# Nanobody mutations against a Trebonia STAS domain-containing protein

The starting design was a 114-residue nanobody (VHH) modelled against a STAS domain-containing protein from Trebonia sp. All structures and binding effects described here are computational estimates, and only experiments could confirm them. Residues are numbered sequentially along each chain, without an antibody numbering scheme.

Target sequence: MNTDPPSTGSDSLAFSVSREAGYAVLSVAGNIDTGTEQRFRDALASVLAHGAPRIVVDLSRVAFMSSAGVGVLMGVRRVLADAGGSLVLASPHGEVAQVLSITGVAEVIPVAASVADAVAALGS

Starting nanobody: QVQLVETGGGLVQPGGSLRLSCTASGFTLSNNALTWYRQAPGKQRELVAVIGSYDGSTNYTDSVRGRFTISRDNTKNMVYLQMNSLKPEDTAVYYCNVFGSDSWGQGTQVTVSS

Backbone model:
Amino acid sequence: MNTDPPSTGSDSLAFSVSREAGYAVLSVAGNIDTGTEQRFRDALASVLAHGAPRIVVDLSRVAFMSSAGVGVLMGVRRVLADAGGSLVLASPHGEVAQVLSITGVAEVIPVAASVADAVAALGS
Amino acid sequence: QVQLVETGGGLVQPGGSLRLSCTASGFTLSNNALTWYRQAPGKQRELVAVIGSYDGSTNYTDSVRGRFTISRDNTKNMVYLQMNSLKPEDTAVYYCNVFGSDSWGQGTQVTVSS
Repeated sequence: MNTDPPSTGSDSLAFSVSREAGYAVLSVAGNIDTGTEQRFRDALASVLAHGAPRIVVDLSRVAFMSSAGVGVLMGVRRVLADAGGSLVLASPHGEVAQVLSITGVAEVIPVAASVADAVAALGS
Repeated sequence: QVQLVETGGGLVQPGGSLRLSCTASGFTLSNNALTWYRQAPGKQRELVAVIGSYDGSTNYTDSVRGRFTISRDNTKNMVYLQMNSLKPEDTAVYYCNVFGSDSWGQGTQVTVSS
């Protein structure tokens, strides 16, 4: 890889999944933009295909989110709601937190300061 | 131009089976996660099944688990929903969709009635 580690490297988007009873945490590192939107969508679909429709997306290592990423989150929220589940976002920061606020995502998808708080919010 | 087309619906007696098909023109389904939804008269559209993009993992809403099977055939660019042991409660218009998309086709009607 010819880029610095994640300032969230212009050429990669990385995921890891922690599965628990009744929910999963998808941890994301990198930039969520038009070029990575498909991979972000695919990661969320995989989480749903392997477990309960209750998902936390950990954004603590996401440096950038474009309107394409917002679109993915809104579409996935609808899918999870239609499956009787829910979506909660954890630990957005910097410009990502600002994007979620300005676009109105935070009005319809719960946003928590930590993964632990996000997991608690899934129960509500 | 992307269009998803659902076919295979029809009238069937309780306990019967149908196989729904989903295909796309101008778009390759093989690297996309796909969903099936249904909408009964007067009800909200509900998720029925999902198939993942790469590993073929599947999941189902509880009311159809064990009776319905989602699958794909990448050589034919098709996604299927095999519906067995059909019940009157399964009567609905069925839609396939790319996971997370709000672009919908016309759907295919399934009617389970004696």

The nanobody sat across two helical stretches of the target. Its CDR3 residue Phe99 lay between them, against the target's Arg41, Leu44, Ala45, Leu48, Val76 and Val79. CDR2 followed the first stretch: Val50 rested on the target's Leu48 and Ala49, Tyr54 hydrogen-bonded to its Asp42, Asp55 and Ser57 to its His50, and Asn59 to its backbone at Leu48 and Gly51. On the second stretch, the framework residues Tyr37 and Leu47 met the target's Asp82 and Ala83, respectively.

Each round made one mutation in the running best, which was initially this design.

## 1. Glutamine in place of Phe99

With glutamine in place of Phe99 in CDR3, predicted binding was much weaker. The phenyl ring had covered a mostly hydrophobic patch that included the target's Leu44, Leu48, Val76 and Val79, and the mutant could not be placed reliably. A flexible, polar amide was probably a poor cover for that surface.

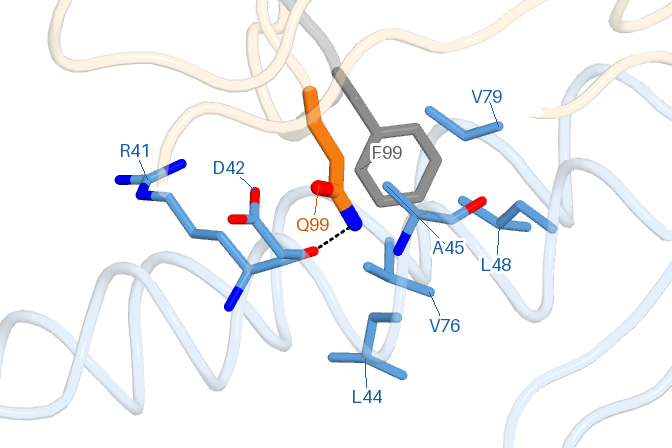
Glutamine (orange) in place of Phe99 (gray), with target residues in blue, including Leu44, Leu48, Val76 and Val79. In every panel, a dashed line is a polar contact in that particular model; some don't hold up in repeat predictions, and the text doesn't count them.

## 2. Glycine in place of Asn32

Glycine in place of Asn32 in CDR1 was predicted to be severely damaging. Both residues only grazed the target's Gln38, so the local contacts did not explain the result. Elsewhere, the nanobody's Asp55 lost its hydrogen bond to the target's His50. Glycine's extra backbone freedom may have unsettled the loops.

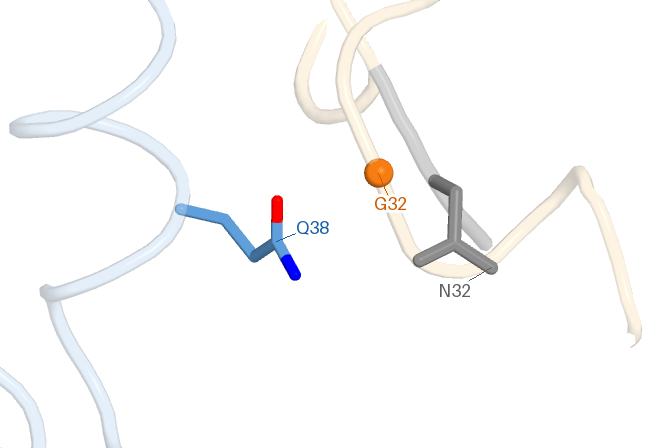
Glycine in place of Asn32 near the target's Gln38, with the old binder laid onto the new pose.

## 3. Aspartate in place of Asn32

Aspartate in place of Asn32 gave weaker predicted binding. The slight contact with the target's Gln38 remained, but the nanobody's Tyr54 lost both its hydrogen bond and its packing with the target's Asp42. Aspartate is nearly the same shape as asparagine, which suggested that negative charge was unwelcome near this acidic part of the helix.

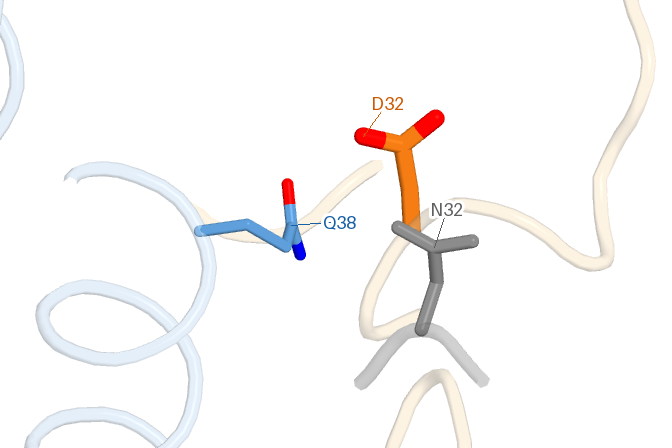
Aspartate in place of Asn32, shown with the target's Gln38.

## 4. Valine in place of Gly52

In CDR2, valine in place of Gly52 was predicted to be damaging. Glycine had just reached the target's Ala49, while valine brushed Ala45, Ser46 and Ala49 without settling against them. The hydrogen bonds from the nanobody's Tyr54 and Asp55 to the target's Asp42 and His50 both disappeared, perhaps because the branched side chain nudged the loop out of position.

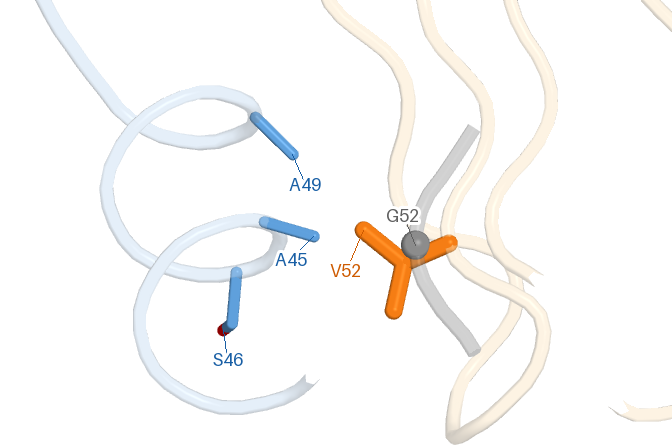
Valine in place of Gly52, beside the target's Ala45, Ser46 and Ala49.

## 5. Valine in place of Asn59

Predicted binding became far weaker with valine in place of Asn59 in CDR2. Asparagine had rested on the target's Ala49 and hydrogen-bonded to the backbone of Leu48 and Gly51. Valine, whose side chain cannot form such bonds, kept only a faint contact with Leu48. The nanobody shifted, its Val50 leaving the target's Ala49 and its Tyr54 leaving Asp42. The backbone bonds had probably helped fix its position at the helix end.

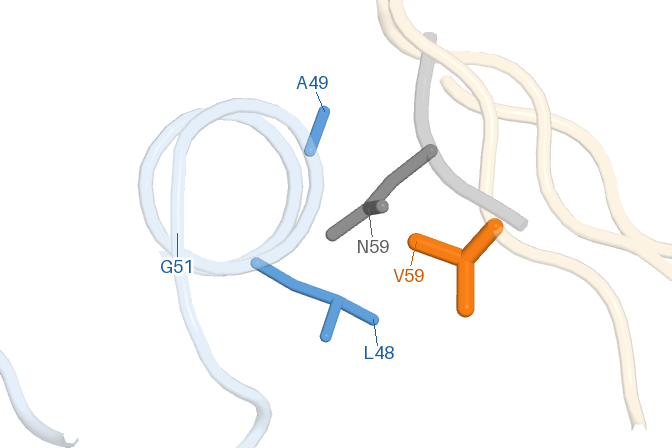
Valine in place of Asn59, with the target's Leu48, Ala49 and Gly51.

## 6. Tyrosine in place of Phe99

Tyrosine in place of Phe99 was predicted to be highly damaging. Although it added only a hydroxyl to the ring, no dependable binding arrangement emerged. The hydrophobic patch between the helices may have offered that group neither room nor a hydrogen-bond partner.

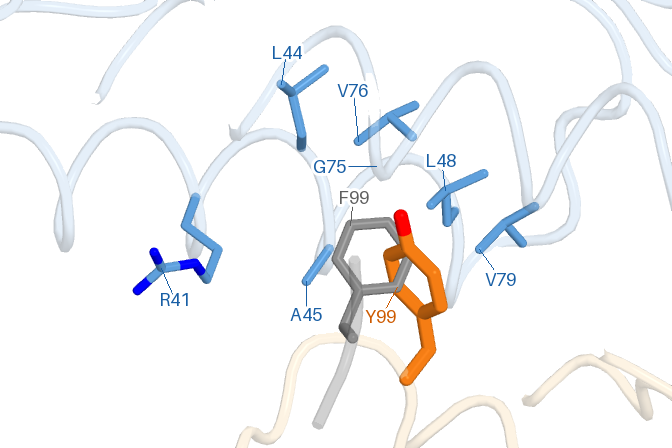
Tyrosine in place of Phe99, with target residues including Leu44, Leu48, Gly75, Val76 and Val79.

## 7. Threonine in place of Ser57

Threonine in place of Ser57 in CDR2 made predicted binding much weaker. Serine had lain against the target's His50 and hydrogen-bonded to it, whereas the mutant's placement was uncertain. Since threonine retains a hydroxyl, its extra methyl branch was the likelier problem, suggesting a tight space.

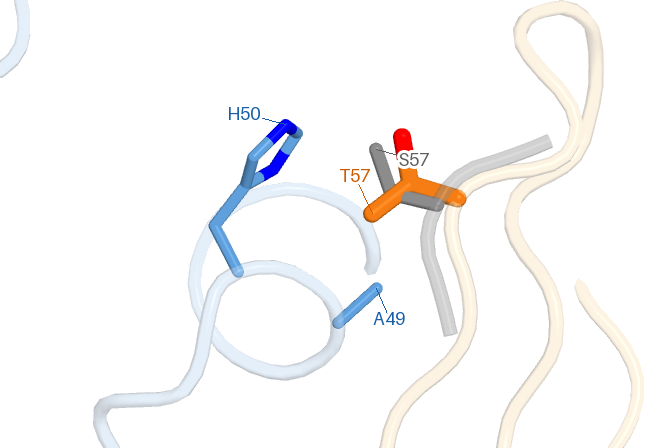
Threonine in place of Ser57, next to the target's Ala49 and His50.

## 8. Alanine in place of Ser57

Alanine in place of Ser57 made predicted binding stronger. It gave up the hydrogen bond to the target's His50 but stayed against that residue and gained contact with Ala49. Together with the threonine result, this suggested that a small side chain and a close fit mattered more than a hydroxyl. The Ala57 design became the running best.

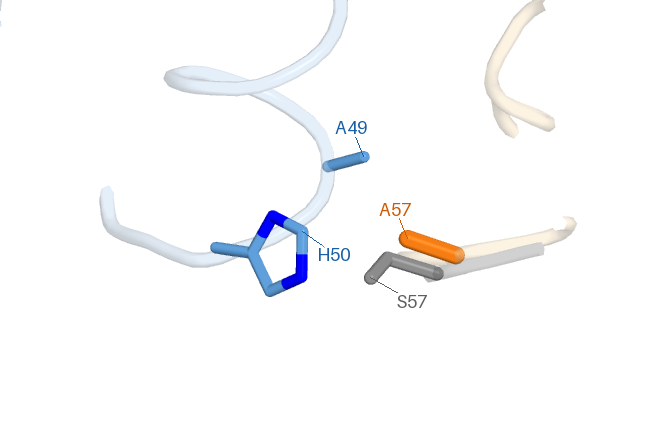
Alanine in place of Ser57, next to the target's Ala49 and His50.

## 9. Leucine in place of Phe99

Leucine in place of Phe99 left predicted binding far weaker. In the running best, the ring touched the target's Arg41, Leu44, Ala45, Val76 and Val79; with leucine, the complex could not be modelled with confidence. Hydrophobicity alone seemed insufficient, and all three replacements pointed to a need for a broad, flat, nonpolar ring.

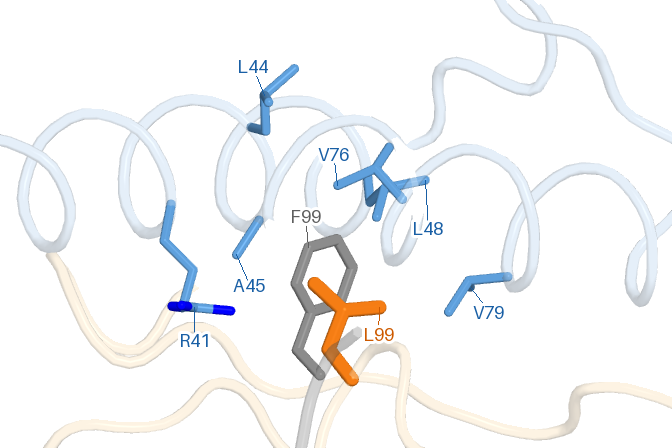
Leucine in place of Phe99, with target residues including Arg41, Leu44, Ala45, Val76 and Val79.

## 10. Serine in place of Asn31

Serine in place of Asn31 in CDR1 was predicted to be tolerated, with little net change. Asparagine had skimmed the target's Gln38 and Asp42, while serine hydrogen-bonded to Gln38 through its own backbone. The nanobody's Phe99 meanwhile lost contact with the target's Arg41, possibly offsetting the new bond. The mutation was not kept.

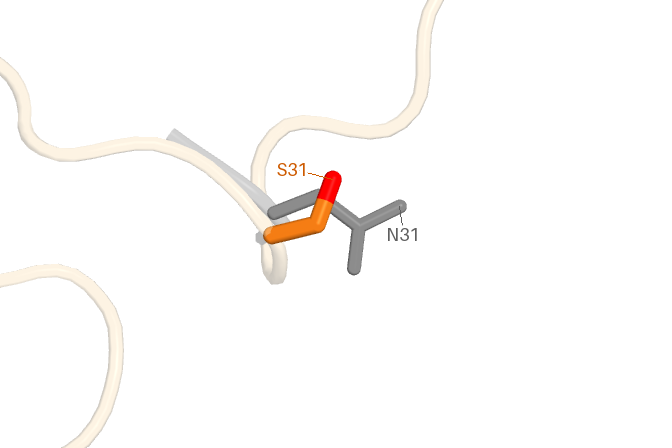
Serine in place of Asn31, with no target residue close enough to be drawn.

## 11. Arginine in place of Asn59

Predicted binding was about the same with arginine in place of Asn59. Arginine kept the hydrogen bond to the target's Gly51 backbone, lost the one to Leu48, and lay along the target's Leu48, Ala49 and Pro53. Elsewhere, the nanobody's Tyr37 gained a hydrogen bond to the target's Asp82 and its Tyr54 met Ser46, while its Val50 and Phe99 lost contact with Ala49 and Arg41, respectively. Unlike valine, arginine could still donate a bond to the backbone, which may explain the difference. The running best retained Asn59.

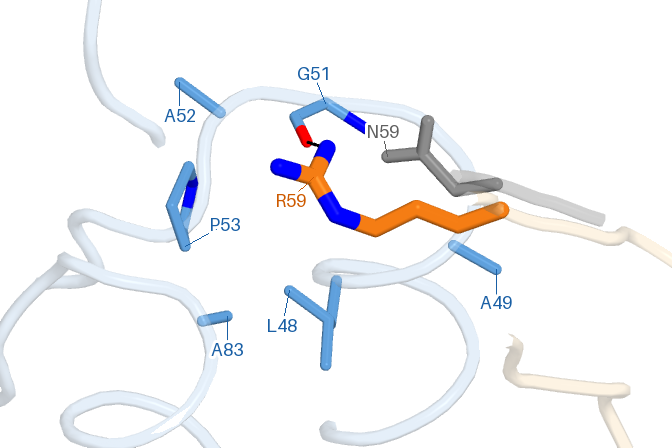
Arginine in place of Asn59, with target residues including Leu48, Ala49, Gly51 and Pro53.

## 12. Tyrosine in place of Asn32

Tyrosine in place of Asn32 was predicted to be advantageous. A marginal contact with the target's Gln38 became real packing. The nanobody's Tyr37 also gained a hydrogen bond to the target's Asp82, and its Tyr54 came against Ser46. A large, uncharged ring apparently bridged a gap that asparagine, glycine and aspartate had left open. Tyr32 joined Ala57 in the running best.

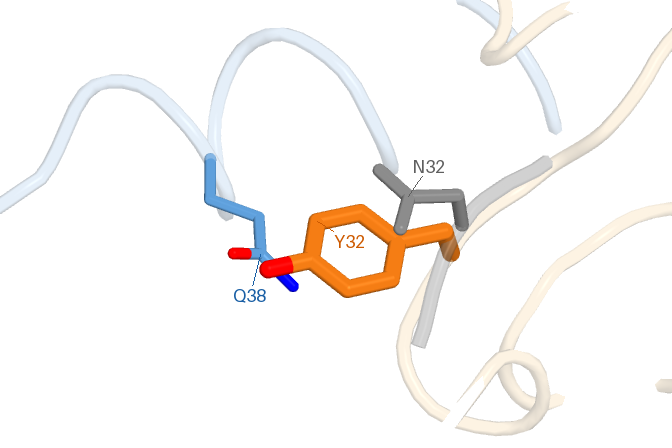
Tyrosine in place of Asn32, shown with the target's Gln38.

## 13. Isoleucine in place of Tyr54

With isoleucine in place of Tyr54 in CDR2, predicted binding was stronger. By this stage tyrosine rested on the target's Asp42 and Ser46, without its original hydrogen bond. Isoleucine touched only Asp42, and the nanobody's Asp55 lost a hydrogen bond to the target's Ser46. These losses did not account for the gain, though a more compact side chain may have fitted the helix better. Ile54 was carried forward.

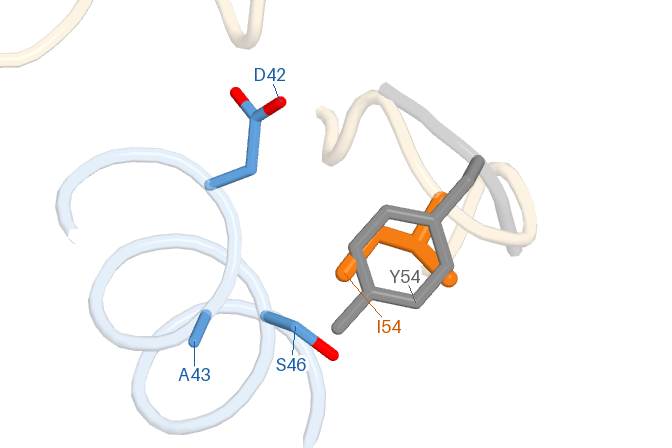
Isoleucine in place of Tyr54, beside the target's Asp42, Ala43 and Ser46.

## 14. Alanine in place of Gly52

Alanine in place of Gly52 left predicted binding essentially unchanged. Where glycine had grazed the target's Ala49, the methyl group settled against Ser46. The nanobody's Asp55 regained its hydrogen bond to Ser46, but its Asn59 lost the bond to the target's Leu48 backbone. There seemed to be room for a methyl, though not for valine's branches. Gly52 stayed.

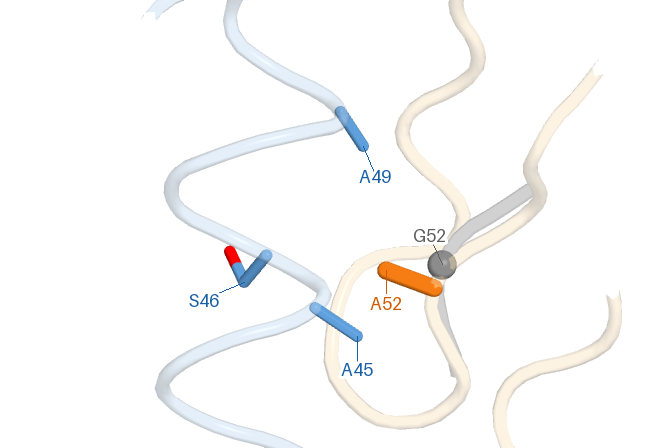
Alanine in place of Gly52, beside the target's Ala45, Ser46 and Ala49.

## 15. Alanine in place of Gly100

In CDR3, alanine in place of Gly100 was predicted to be tolerated. Glycine had lightly touched the target's Arg41, Gly75, Val76 and Val79. Alanine sat against Gly75 and Val76, and its backbone hydrogen-bonded to Arg41. The added contacts brought no clear benefit, so the running best did not change.

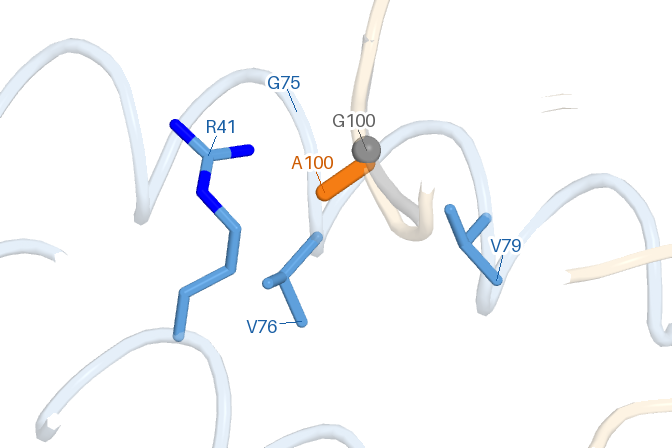
Alanine in place of Gly100, with the target's Arg41, Gly75, Val76 and Val79.

## 16. Isoleucine in place of Ser53

Predicted binding was weaker with isoleucine in place of Ser53 in CDR2. In the running best, serine hydrogen-bonded to the target's Asp42, whereas isoleucine merely leaned on it. The carboxylate was probably left covered but deprived of a polar partner.

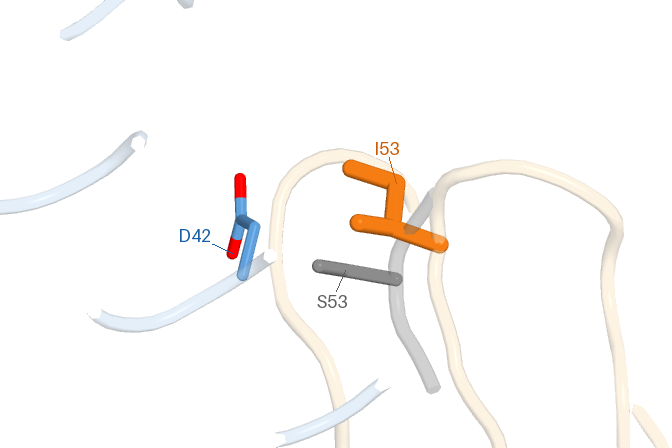
Isoleucine in place of Ser53, shown with the target's Asp42.

## 17. Alanine in place of Ser30

Alanine in place of Ser30 in CDR1 made no appreciable difference to predicted binding. Neither residue touched the target consistently, so the hydroxyl appeared to have no role at the interface. The mutation was not adopted.

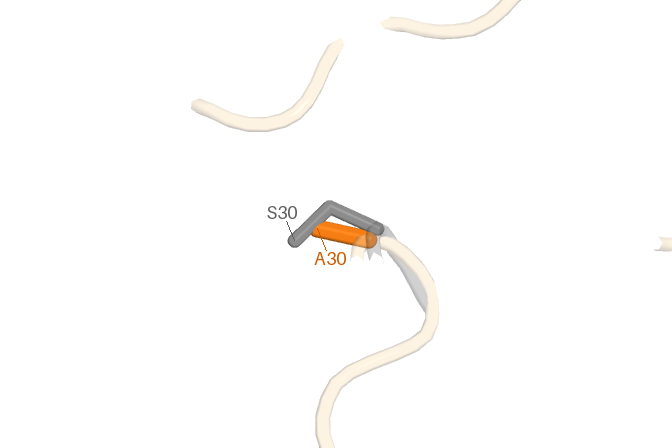
Alanine in place of Ser30, with no target residue near enough to be drawn.

## 18. Tyrosine in place of Asp55

Tyrosine in place of Asp55 in CDR2 was predicted to be severely damaging. Aspartate had lain against the target's His50 and hydrogen-bonded to it, while tyrosine made no lasting contact with the target. A new hydrogen bond from the nanobody's Gly100 backbone to the target's Arg41 did not compensate. A short carboxylate likely suited the histidine in a way the bulky ring could not.

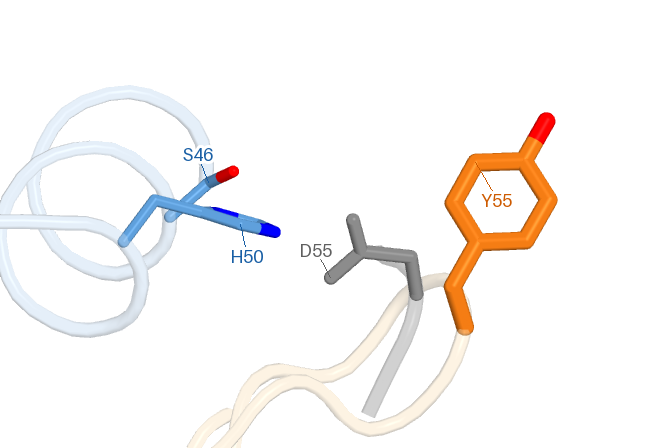
Tyrosine in place of Asp55, with the target's Ser46 and His50.

## The overall best design

The best design came from round 13 and carried tyrosine in place of Asn32, isoleucine in place of Tyr54 and alanine in place of Ser57. Its predicted binding was much stronger than the starting design's, and its interface was modelled with confidence.

Final nanobody: QVQLVETGGGLVQPGGSLRLSCTASGFTLSNYALTWYRQAPGKQRELVAVIGSIDGATNYTDSVRGRFTISRDNTKNMVYLQMNSLKPEDTAVYYCNVFGSDSWGQGTQVTVSS

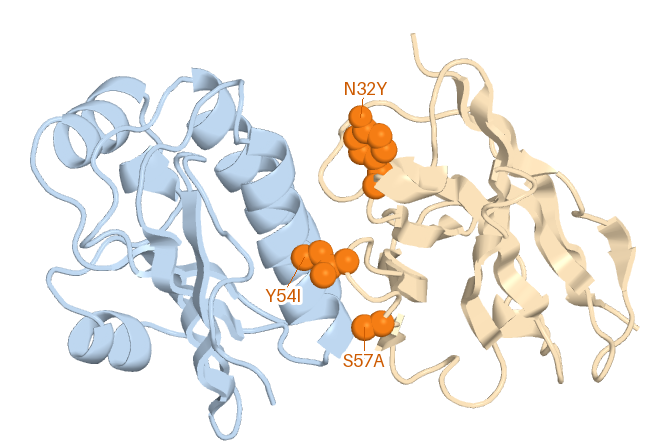
The final complex, with the target in pale blue, the nanobody in pale orange and the side chains that differ from the start as orange spheres.

## What the target wants from a binder

The predictions favored phenylalanine at nanobody position 99, covering the target's Leu44, Ala45, Leu48, Val76 and Val79. Glutamine, tyrosine and leucine were all costly there.

Along the first helix, they favored small residues where CDR2 came closest: alanine at 57, against the target's Ala49 and His50, and glycine or alanine at 52. They also favored three polar anchors: Ser53 for the target's Asp42, Asp55 for its His50, and a hydrogen-bond donor at 59, asparagine or arginine, for the backbone at the helix end. Tyrosine was preferred at 32, against the target's Gln38, and isoleucine over tyrosine at 54. The nanobody's Tyr37, Leu47 and Val50 completed the interface but were never varied.

The changes to avoid, according to these predictions, were branched side chains at 52 and 57, glycine or aspartate at 32, and hydrophobic or aromatic replacements for the polar anchors.